# Redesigning a minibinder against structural protein P5

The target is structural protein P5 from Comamonadaceae, or possibly one domain of it: MAADQSSDPRFVVFEAPVWGLRALAKVLLSYSRKYGLRTPEAIVGRWAPPTENDTGAYARQVAKALAVGVGDVVDLENAGTLAVLVAAIVSHENGEQPYSSALIAQAVALALE

The starting design is a minibinder of 63 residues: MRGYSPREIADAETRVRVLFAPDEVDLDEAARALRRLFRSPRRPEFEELLAALVEEEARRRAQ

Structure prediction before any mutation:
Amino acid sequence: MAADQSSDPRFVVFEAPVWGLRALAKVLLSYSRKYGLRTPEAIVGRWAPPTENDTGAYARQVAKALAVGVGDVVDLENAGTLAVLVAAIVSHENGEQPYSSALIAQAVALALE
Amino acid sequence: MRGYSPREIADAETRVRVLFAPDEVDLDEAARALRRLFRSPRRPEFEELLAALVEEEARRRAQ
Repeated sequence: MAADQSSDPRFVVFEAPVWGLRALAKVLLSYSRKYGLRTPEAIVGRWAPPTENDTGAYARQVAKALAVGVGDVVDLENAGTLAVLVAAIVSHENGEQPYSSALIAQAVALALE
Repeated sequence: MRGYSPREIADAETRVRVLFAPDEVDLDEAARALRRLFRSPRRPEFEELLAALVEEEARRRAQ
């Protein structure tokens, strides 16, 4: 039994986080590329299907982070836009943002090529 | 793979596929897996197996 004494949040986040963040970015890119989902409401509707009130609030938070309306088209091929979207989704799911903007940018760059 | 059930191993392998090639799996399944990951990033038993498999897959892709 190797010691599983504690899960250092920084250790777990550092070990795996770029790949999880990259995977999220690739899912969002697939929404845009394969399904034409390019507005906060469309993206969040696919990412986190209702319960009714949760998805709406989610979409509004994402739109606010992007500085657009929930029905406004955004360009997911733009690295800055994609990074903001990734950050907003993580913040919503986790309740805080444990990842630096540099790490998110790195993951987005990997997802774009 | 010390003490992991076949289901735990299969689940960890599915998570690796989601991490590295989410567009090759069901996107809704990938989204569910990633939401779980971001909600609870610390799960000691699965984190050890997952970390090992992630490291191996990352190494393969670097070649």

The site on the target is largely helical. It offers a hydrophobic surface around Trp19, Ala23, Val27 and Trp47, and a pocket formed by Gly20, Leu21, Leu24, Val90 and Tyr99. Charged residues, including Arg22, Arg46, Glu52 and Glu93, lie around these. The starting binder makes most of its contacts through its second helix.

All the structures and binding outcomes here are computed, reflecting how a structure prediction model judges the interface, and none is measured. Each step makes one or more replacements in the best design so far, and they carry forward only if the variant comes out ahead.

## Step 1: phenylalanine 38 to serine

With serine at position 38, the binder is predicted to be much tighter than the starting design. In the second helix, Phe38 fills the target's pocket and makes a backbone hydrogen bond to its Asn94, whereas serine only grazes the target's Glu93 and Asn94.

Emptying a pocket is normally costly, so the local contacts do not explain the gain. The whole binder shifts, however: its Val18 now meets the target's Ala23 and Val27, while its Phe20 leaves the target's Trp19. The benefit may lie in this new seating. Ser38 carries forward.

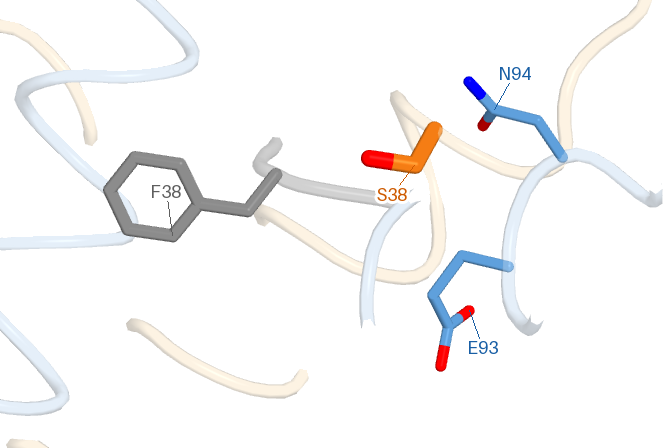
Phenylalanine 38 to serine near Glu93 and Asn94, with the old binder laid onto the new pose, the old side chain gray, the new one orange and target residues blue. Dashes in these pictures mark polar contacts in a single prediction; only those that persist from model to model count as bonds in the text.

## Step 2: leucine 34 to proline

The model reports severely impaired binding for Pro34 and finds no reliable placement for the binder. Leu34 sits within the second helix, against the target's Ala23, Leu24 and Trp47. Proline lacks leucine's reach and cannot donate a helical backbone hydrogen bond, so it probably harms both the packing and the helix.

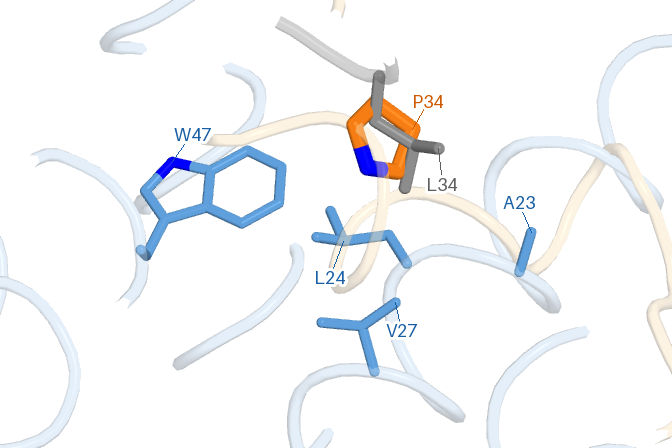
Leucine 34 to proline, laid onto the earlier pose beside the target's Ala23, Leu24, Val27 and Trp47.

## Step 3: leucine 19 to aspartate, arginine 39 to lysine, arginine 59 to glutamate

Grafting these three onto the best design so far is expected to loosen its grip greatly. In the first helix, Leu19 covers the target's Trp19, Arg22 and Ala23. Aspartate forms a salt bridge with Arg22 and a backbone hydrogen bond to the target's Lys26, but leaves Trp19 and Ala23.

The binder's Lys39 keeps the salt bridge to the target's Glu93 and loses a hydrogen bond to its Asn53. Position 59 stays off the interface. Lost hydrophobic cover is a plausible cause, though no replacement is tested alone.

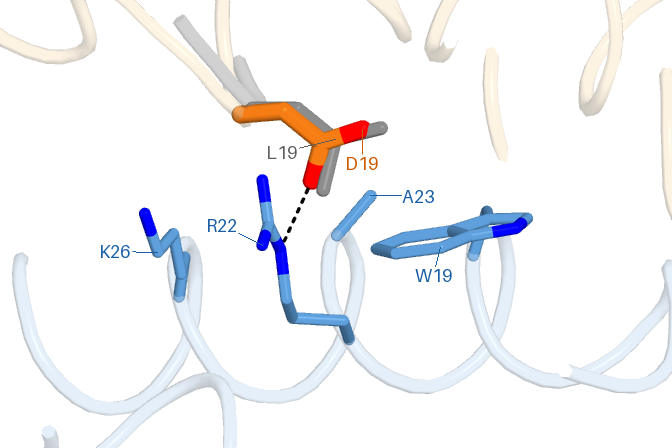
Leucine 19 to aspartate, with the target's Trp19, Arg22, Ala23 and Lys26.

## Step 4: glutamate 47 to valine

The Val47 binder is computed to be far looser than the best design so far, with no dependable pose. Glu47, in the third helix, lies against the target's Ala16, Pro17 and Tyr99 and hydrogen-bonds to that tyrosine. Valine is shorter and entirely nonpolar, which may suit this spot poorly.

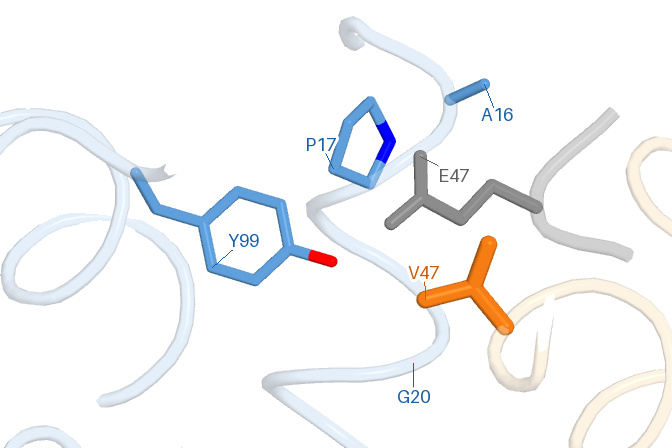
Glutamate 47 to valine, laid onto the earlier pose near the target's Ala16, Pro17, Gly20 and Tyr99.

## Step 5: glutamate 47 to isoleucine

For Ile47, the model predicts sharply impaired binding. The pose shifts, and isoleucine reaches the target's Pro17, Gly20, Leu21, Val90 and Tyr99, much of the pocket that Phe38 vacated. Glutamate's hydrogen bond and its contact with the target's Ala16 disappear. A hydrophobic side chain here may draw the binder into a poorer position, despite the new packing.

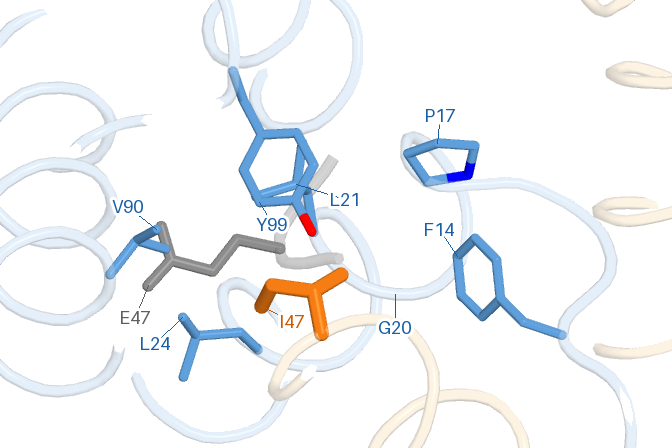
Glutamate 47 to isoleucine, with the old binder laid onto the new pose, among the target's Pro17, Gly20, Leu21, Val90 and Tyr99.

## Step 6: alanine 31 to methionine, arginine 59 to isoleucine, alanine 62 to leucine

Adding this trio is predicted to weaken the binder's hold drastically, and no trustworthy pose emerges. Beforehand, only Ala31 in the second helix has a steady contact, with the target's Trp47. The other two positions lie near the end of the third helix. All three new side chains are hydrophobic and might favor competing arrangements, but the cause cannot be traced to any one.

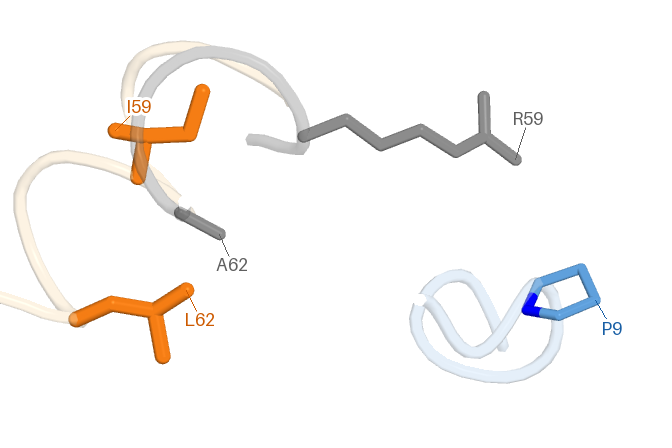
Alanine 62 to leucine and arginine 59 to isoleucine, laid onto the earlier pose, with the target's Pro9.

## Step 7: alanine 31 to glutamine

The Gln31 binder is expected to be on par with the best design so far. Like alanine, glutamine rests on the target's Trp47, and it adds a hydrogen bond to that residue's backbone. Nearby, the binder's Arg35 gains a hydrogen bond to the target's Asn53 as its Arg39 loses one. There is evidently room for a longer polar side chain, but Ala31 stays.

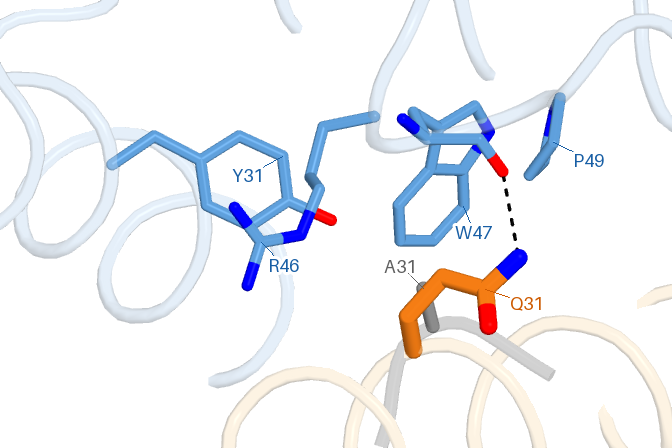
Alanine 31 to glutamine, with the target's Tyr31, Arg46, Trp47 and Pro49.

## Step 8: arginine 15 to isoleucine, alanine 31 to arginine, serine 38 to phenylalanine

The model's verdict on this combination is improved binding. The restored Phe38 fills the pocket again and regains its backbone hydrogen bond to the target's Asn94. Where alanine meets only the target's Trp47, Arg31 lies along Trp47 and Pro49, hydrogen-bonds to the backbone of Arg46 and Trp47, and forms a salt bridge with Glu52.

In the first helix, the binder's position 15 makes only glancing contact before and after. Phenylalanine may work better with these neighbors or in this seating than it does at the start, but the credit cannot be divided. All three replacements carry forward.

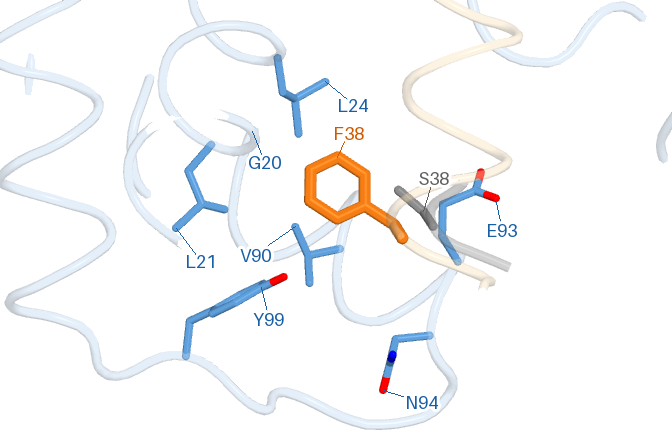
Serine 38 to phenylalanine, among the target's Gly20, Leu21, Leu24, Val90, Asn94 and Tyr99.

## Step 9: leucine 34 to histidine

Putting His34 into the best design so far is predicted to loosen its grip severely. Leu34 now nestles among the target's Gly20, Ala23, Leu24, Val27 and Trp47. With histidine, the binder adopts a different pose in which this residue has no lasting contact. As with proline, the likely lesson is that this hydrophobic patch needs a well-fitting aliphatic partner.

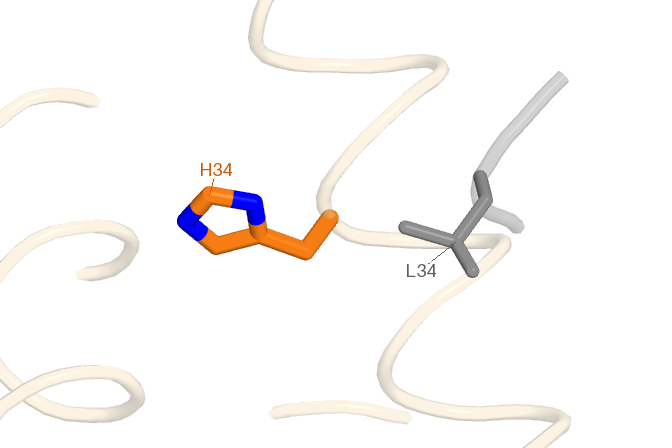
Leucine 34 to histidine, with the old binder laid onto the new pose and no target residue close enough to draw.

## Step 10: phenylalanine 20 to tyrosine

The Tyr20 binder is modelled as about level with the best design so far. This first-helix position leaves the target's Trp19 in step 1, and neither ring now makes steady contact. The added hydroxyl seems to have little to act on, and Phe20 remains.

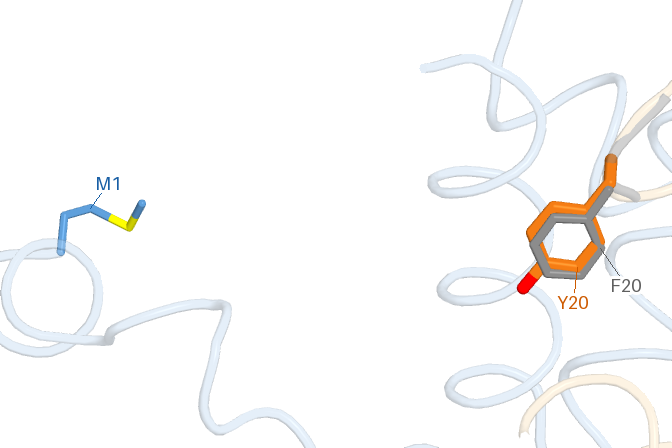
Phenylalanine 20 to tyrosine, with the target's Met1.

## Step 11: glutamate 47 to threonine

The prediction for Thr47 is essentially unaltered binding. Threonine keeps the contacts with the target's Ala16 and Pro17 but loses Tyr99, so that hydrogen bond appears dispensable here.

Threonine is shaped like valine, which fares badly in step 4. Its polarity could explain the difference, but so could the changed background, with Phe38 now occupying the pocket. Glu47 is retained.

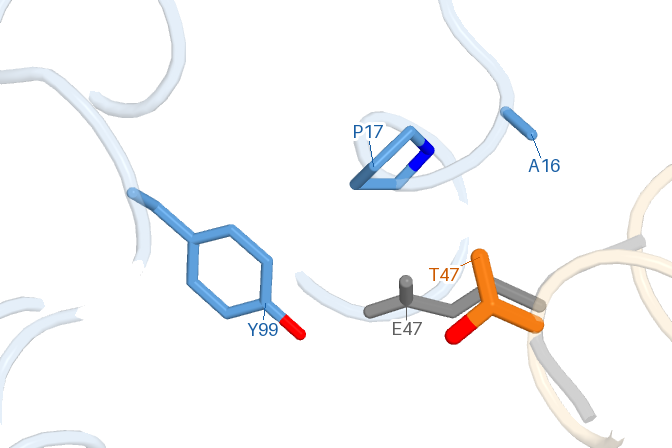
Glutamate 47 to threonine, beside the target's Ala16, Pro17 and Tyr99.

## Step 12: leucine 27 to phenylalanine, arginine 35 to tyrosine, glutamate 47 to asparagine

Together, these replacements are expected to slacken the binder's grip considerably. At the start of the second helix, Leu27 meets the target's Ser30, Tyr31 and Tyr35, while phenylalanine trades both tyrosines for Val27 and Lys34. The binder's Tyr35 still touches the target's Trp47 and hydrogen-bonds to its Asn53, but cannot form arginine's salt bridge with Glu93.

Asn47 keeps most of glutamate's contacts, while the binder's Phe38 loses hold of the target's Asn94 and Tyr99. The two new rings may unsettle the helix, though neither is isolated.

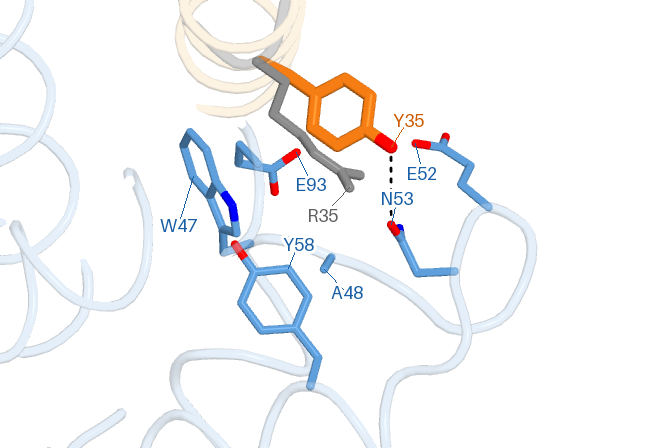
Arginine 35 to tyrosine, with the target's Trp47, Ala48, Asn53 and Glu93.

## Step 13: serine 5 to threonine, arginine 7 to glutamine, arginine 31 to serine

This variant is predicted to bind about as tightly as the best design so far, and is not adopted. Positions 5 and 7, in the opening loop and first helix, are off the interface. Ser31 gives up arginine's backbone hydrogen bonds and its salt bridge to the target's Glu52, but stays on Trp47 and hydrogen-bonds to the target's Tyr31.

The binder's Arg35 takes over the bond to the Trp47 backbone, leaving its own salt bridge. Such swapping may be why Arg31 seems replaceable.

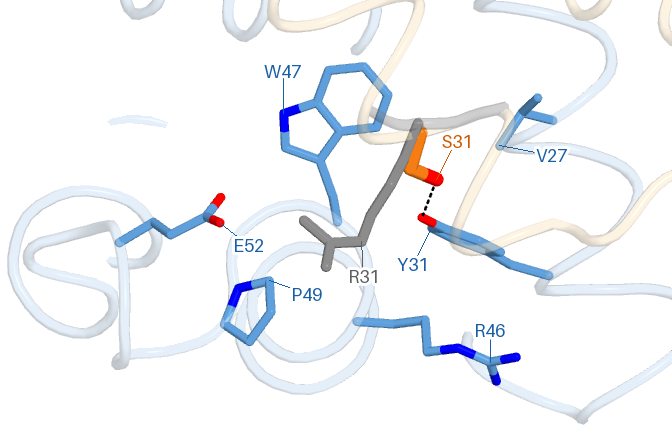
Arginine 31 to serine, with the target's Tyr31, Arg46, Trp47, Pro49 and Glu52.

## Step 14: arginine 35 to phenylalanine, leucine 37 to arginine, alanine 51 to serine

The model returns heavily impaired binding for this set. Phe35 preserves arginine's packing on the target's Trp47, Ala48 and Glu93, but makes none of its polar bonds. Arg37 loses leucine's faint contact with the target's Gly20, and Ser51 in the third helix only brushes the target's Ala16 and Trp19, where alanine sits firmly on Ala16.

The binder's Leu34 also slips off the target's Gly20 and Leu24. An aromatic residue at 35 again accompanies a large drop, but shares the blame.

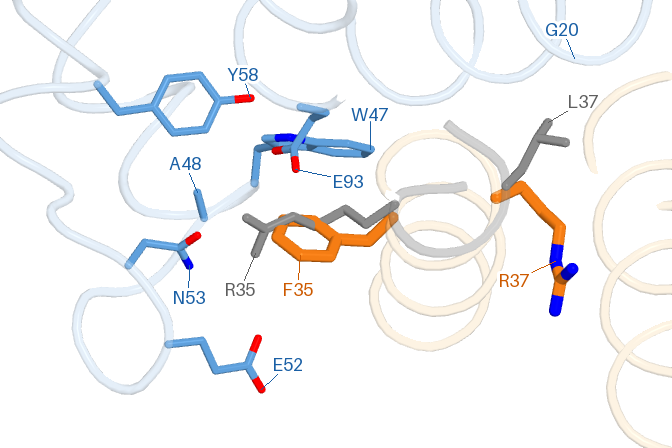
Arginine 35 to phenylalanine and leucine 37 to arginine, with the target's Gly20, Trp47, Asn53 and Glu93.

## Step 15: aspartate 28 to threonine

Grafting on Thr28 leaves the predicted grip about unchanged. Asp28, early in the second helix, forms a salt bridge with the target's Arg46, and threonine makes no steady contact. The bridge may be worth little, or be offset by a new one from the binder's Arg35 to the target's Glu52. Asp28 stays.

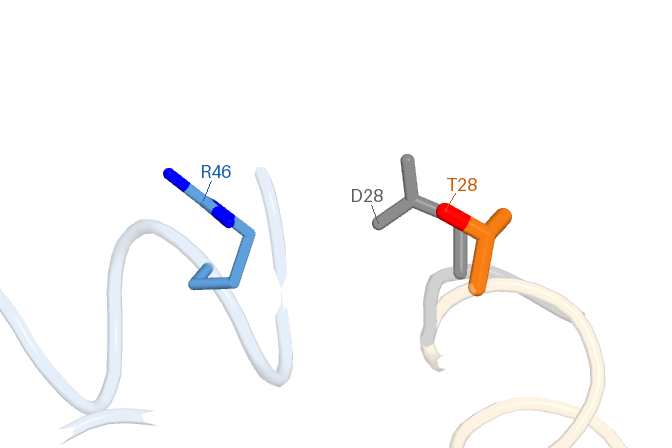
Aspartate 28 to threonine, near the target's Arg46.

## Step 16: arginine 39 to lysine, glutamate 48 to leucine, valine 54 to arginine

This binder is computed to be much looser than the best design so far, and it takes a different pose. Lys39 loses arginine's salt bridge to the target's Glu93. In the third helix, Arg54 abandons the target's Trp19, which valine covers, while Leu48 lands on that ring where glutamate only skims the target's Ala16. Relocating a hydrophobic side chain along the helix may encourage the move, though the effects are entangled.

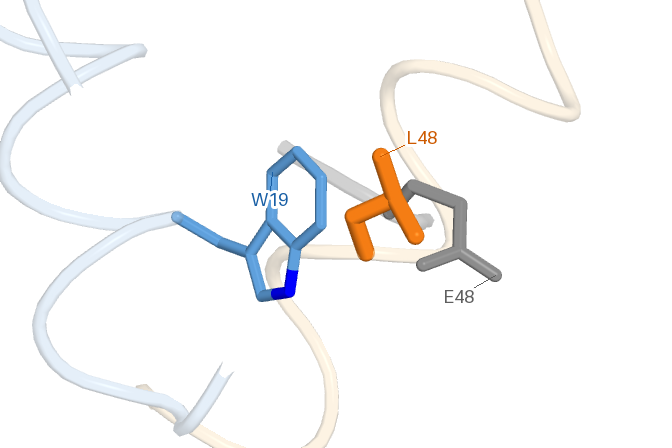
Glutamate 48 to leucine beside the target's Trp19, with the old binder laid onto the new pose.

## Step 17: arginine 35 to lysine

For Lys35, the model predicts much the same binding. Lysine keeps the packing on the target's Trp47 and the salt bridge to its Glu93. It loses the target's Ala48 and Asn53 but hydrogen-bonds to the Trp47 backbone. A long, flexible, positive side chain seems sufficient here, and Arg35 remains.

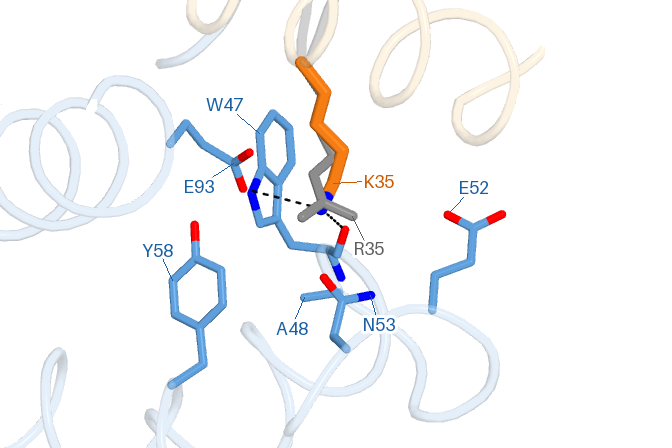
Arginine 35 to lysine, with the target's Trp47, Ala48, Asn53 and Glu93.

## Step 18: valine 54 to alanine

Introducing Ala54 is expected to leave the binder's hold much as it is. Alanine still reaches the target's Trp19, and the binder's Glu55 joins it on the ring, perhaps making up for the smaller side chain. With no gain, Val54 is kept.

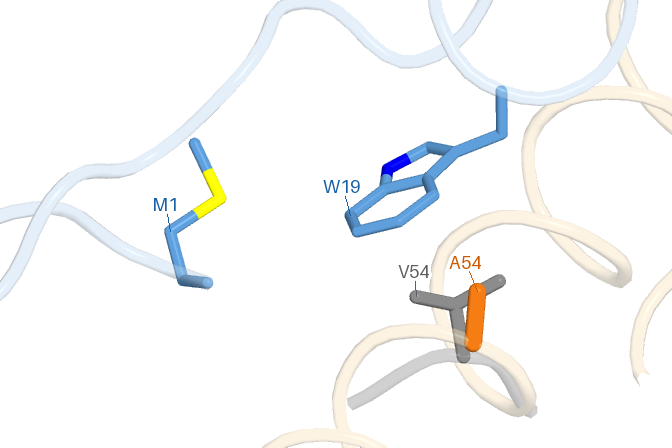
Valine 54 to alanine, with the target's Met1 and Trp19.

## Step 19: arginine 31 to serine, glutamate 47 to tyrosine, alanine 51 to methionine

The resulting binder is predicted to be looser than the best design so far. Ser31 repeats the exchange of bonds tolerated in step 13. Tyr47 keeps the target's Ala16 and Pro17 and the hydrogen bond to its Tyr99, but no longer packs against that ring. Met51 extends alanine's contact with the target's Ala16 to Trp19.

Suspicion falls on the added bulk in the third helix, although the contacts reveal no clear culprit.

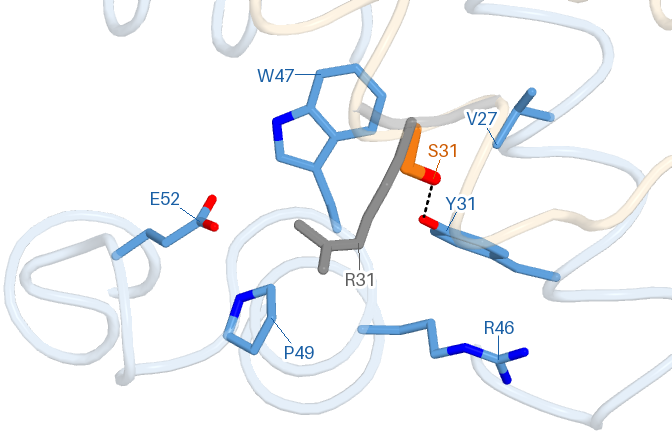
Arginine 31 to serine, shown with the target's Tyr31, Arg46, Trp47, Pro49 and Glu52.

## The best design overall

The best design is the one from step 8: MRGYSPREIADAETIVRVLFAPDEVDLDEARRALRRLFRSPRRPEFEELLAALVEEEARRRAQ

It has a confidently modelled interface and is predicted to bind far better than the start. Because position 38 returns to phenylalanine, only two replacements separate them: arginine 15 to isoleucine and alanine 31 to arginine.

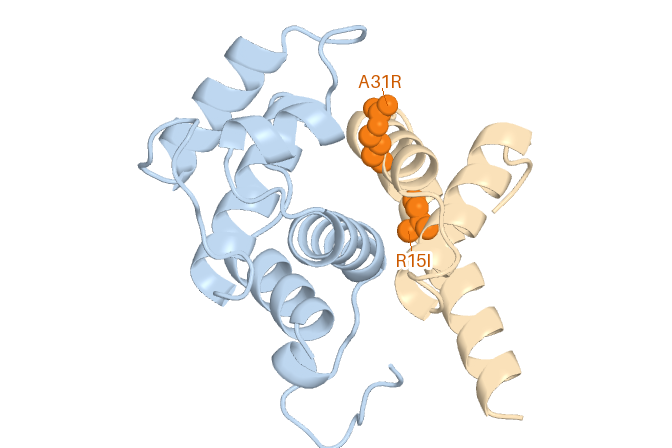
The final complex, with the target pale blue, the binder pale orange and the side chains that differ from the start as orange spheres.

## What this target wants from a binder

The predictions favor a second helix with a hydrophobic center. The binder's Leu34 has the clearest support, fitting between the target's Ala23, Leu24 and Trp47, where proline and histidine both do badly. Phe38 fills the adjacent pocket in the best design, although serine beats it in the starting background. Leu27 covers the target's Tyr31 and Tyr35.

Beside this center, the predictions favor side chains that can rest on the target's Trp47 and make polar bonds. Arginine or lysine suits the binder's position 35, and Arg39 pairs with the target's Glu93. Position 31 tolerates arginine, glutamine, serine or alanine, depending on the background, and the salt bridge from Asp28 appears optional.

The flanking helices supply nonpolar cover: the binder's Val18 on the target's Ala23 and Val27, its Leu19, Leu50 and valine or alanine 54 on Trp19, and its Ala51 on Ala16. At the binder's position 47, the predictions accept glutamate or threonine and disfavor valine and isoleucine, at least when the pocket is vacant.

More tentatively, since these appear only in combinations, the predictions argue against charges at the binder's positions 19 and 54, aromatic rings at 27 and 35, lysine at 39, and extra hydrophobic bulk along the third helix.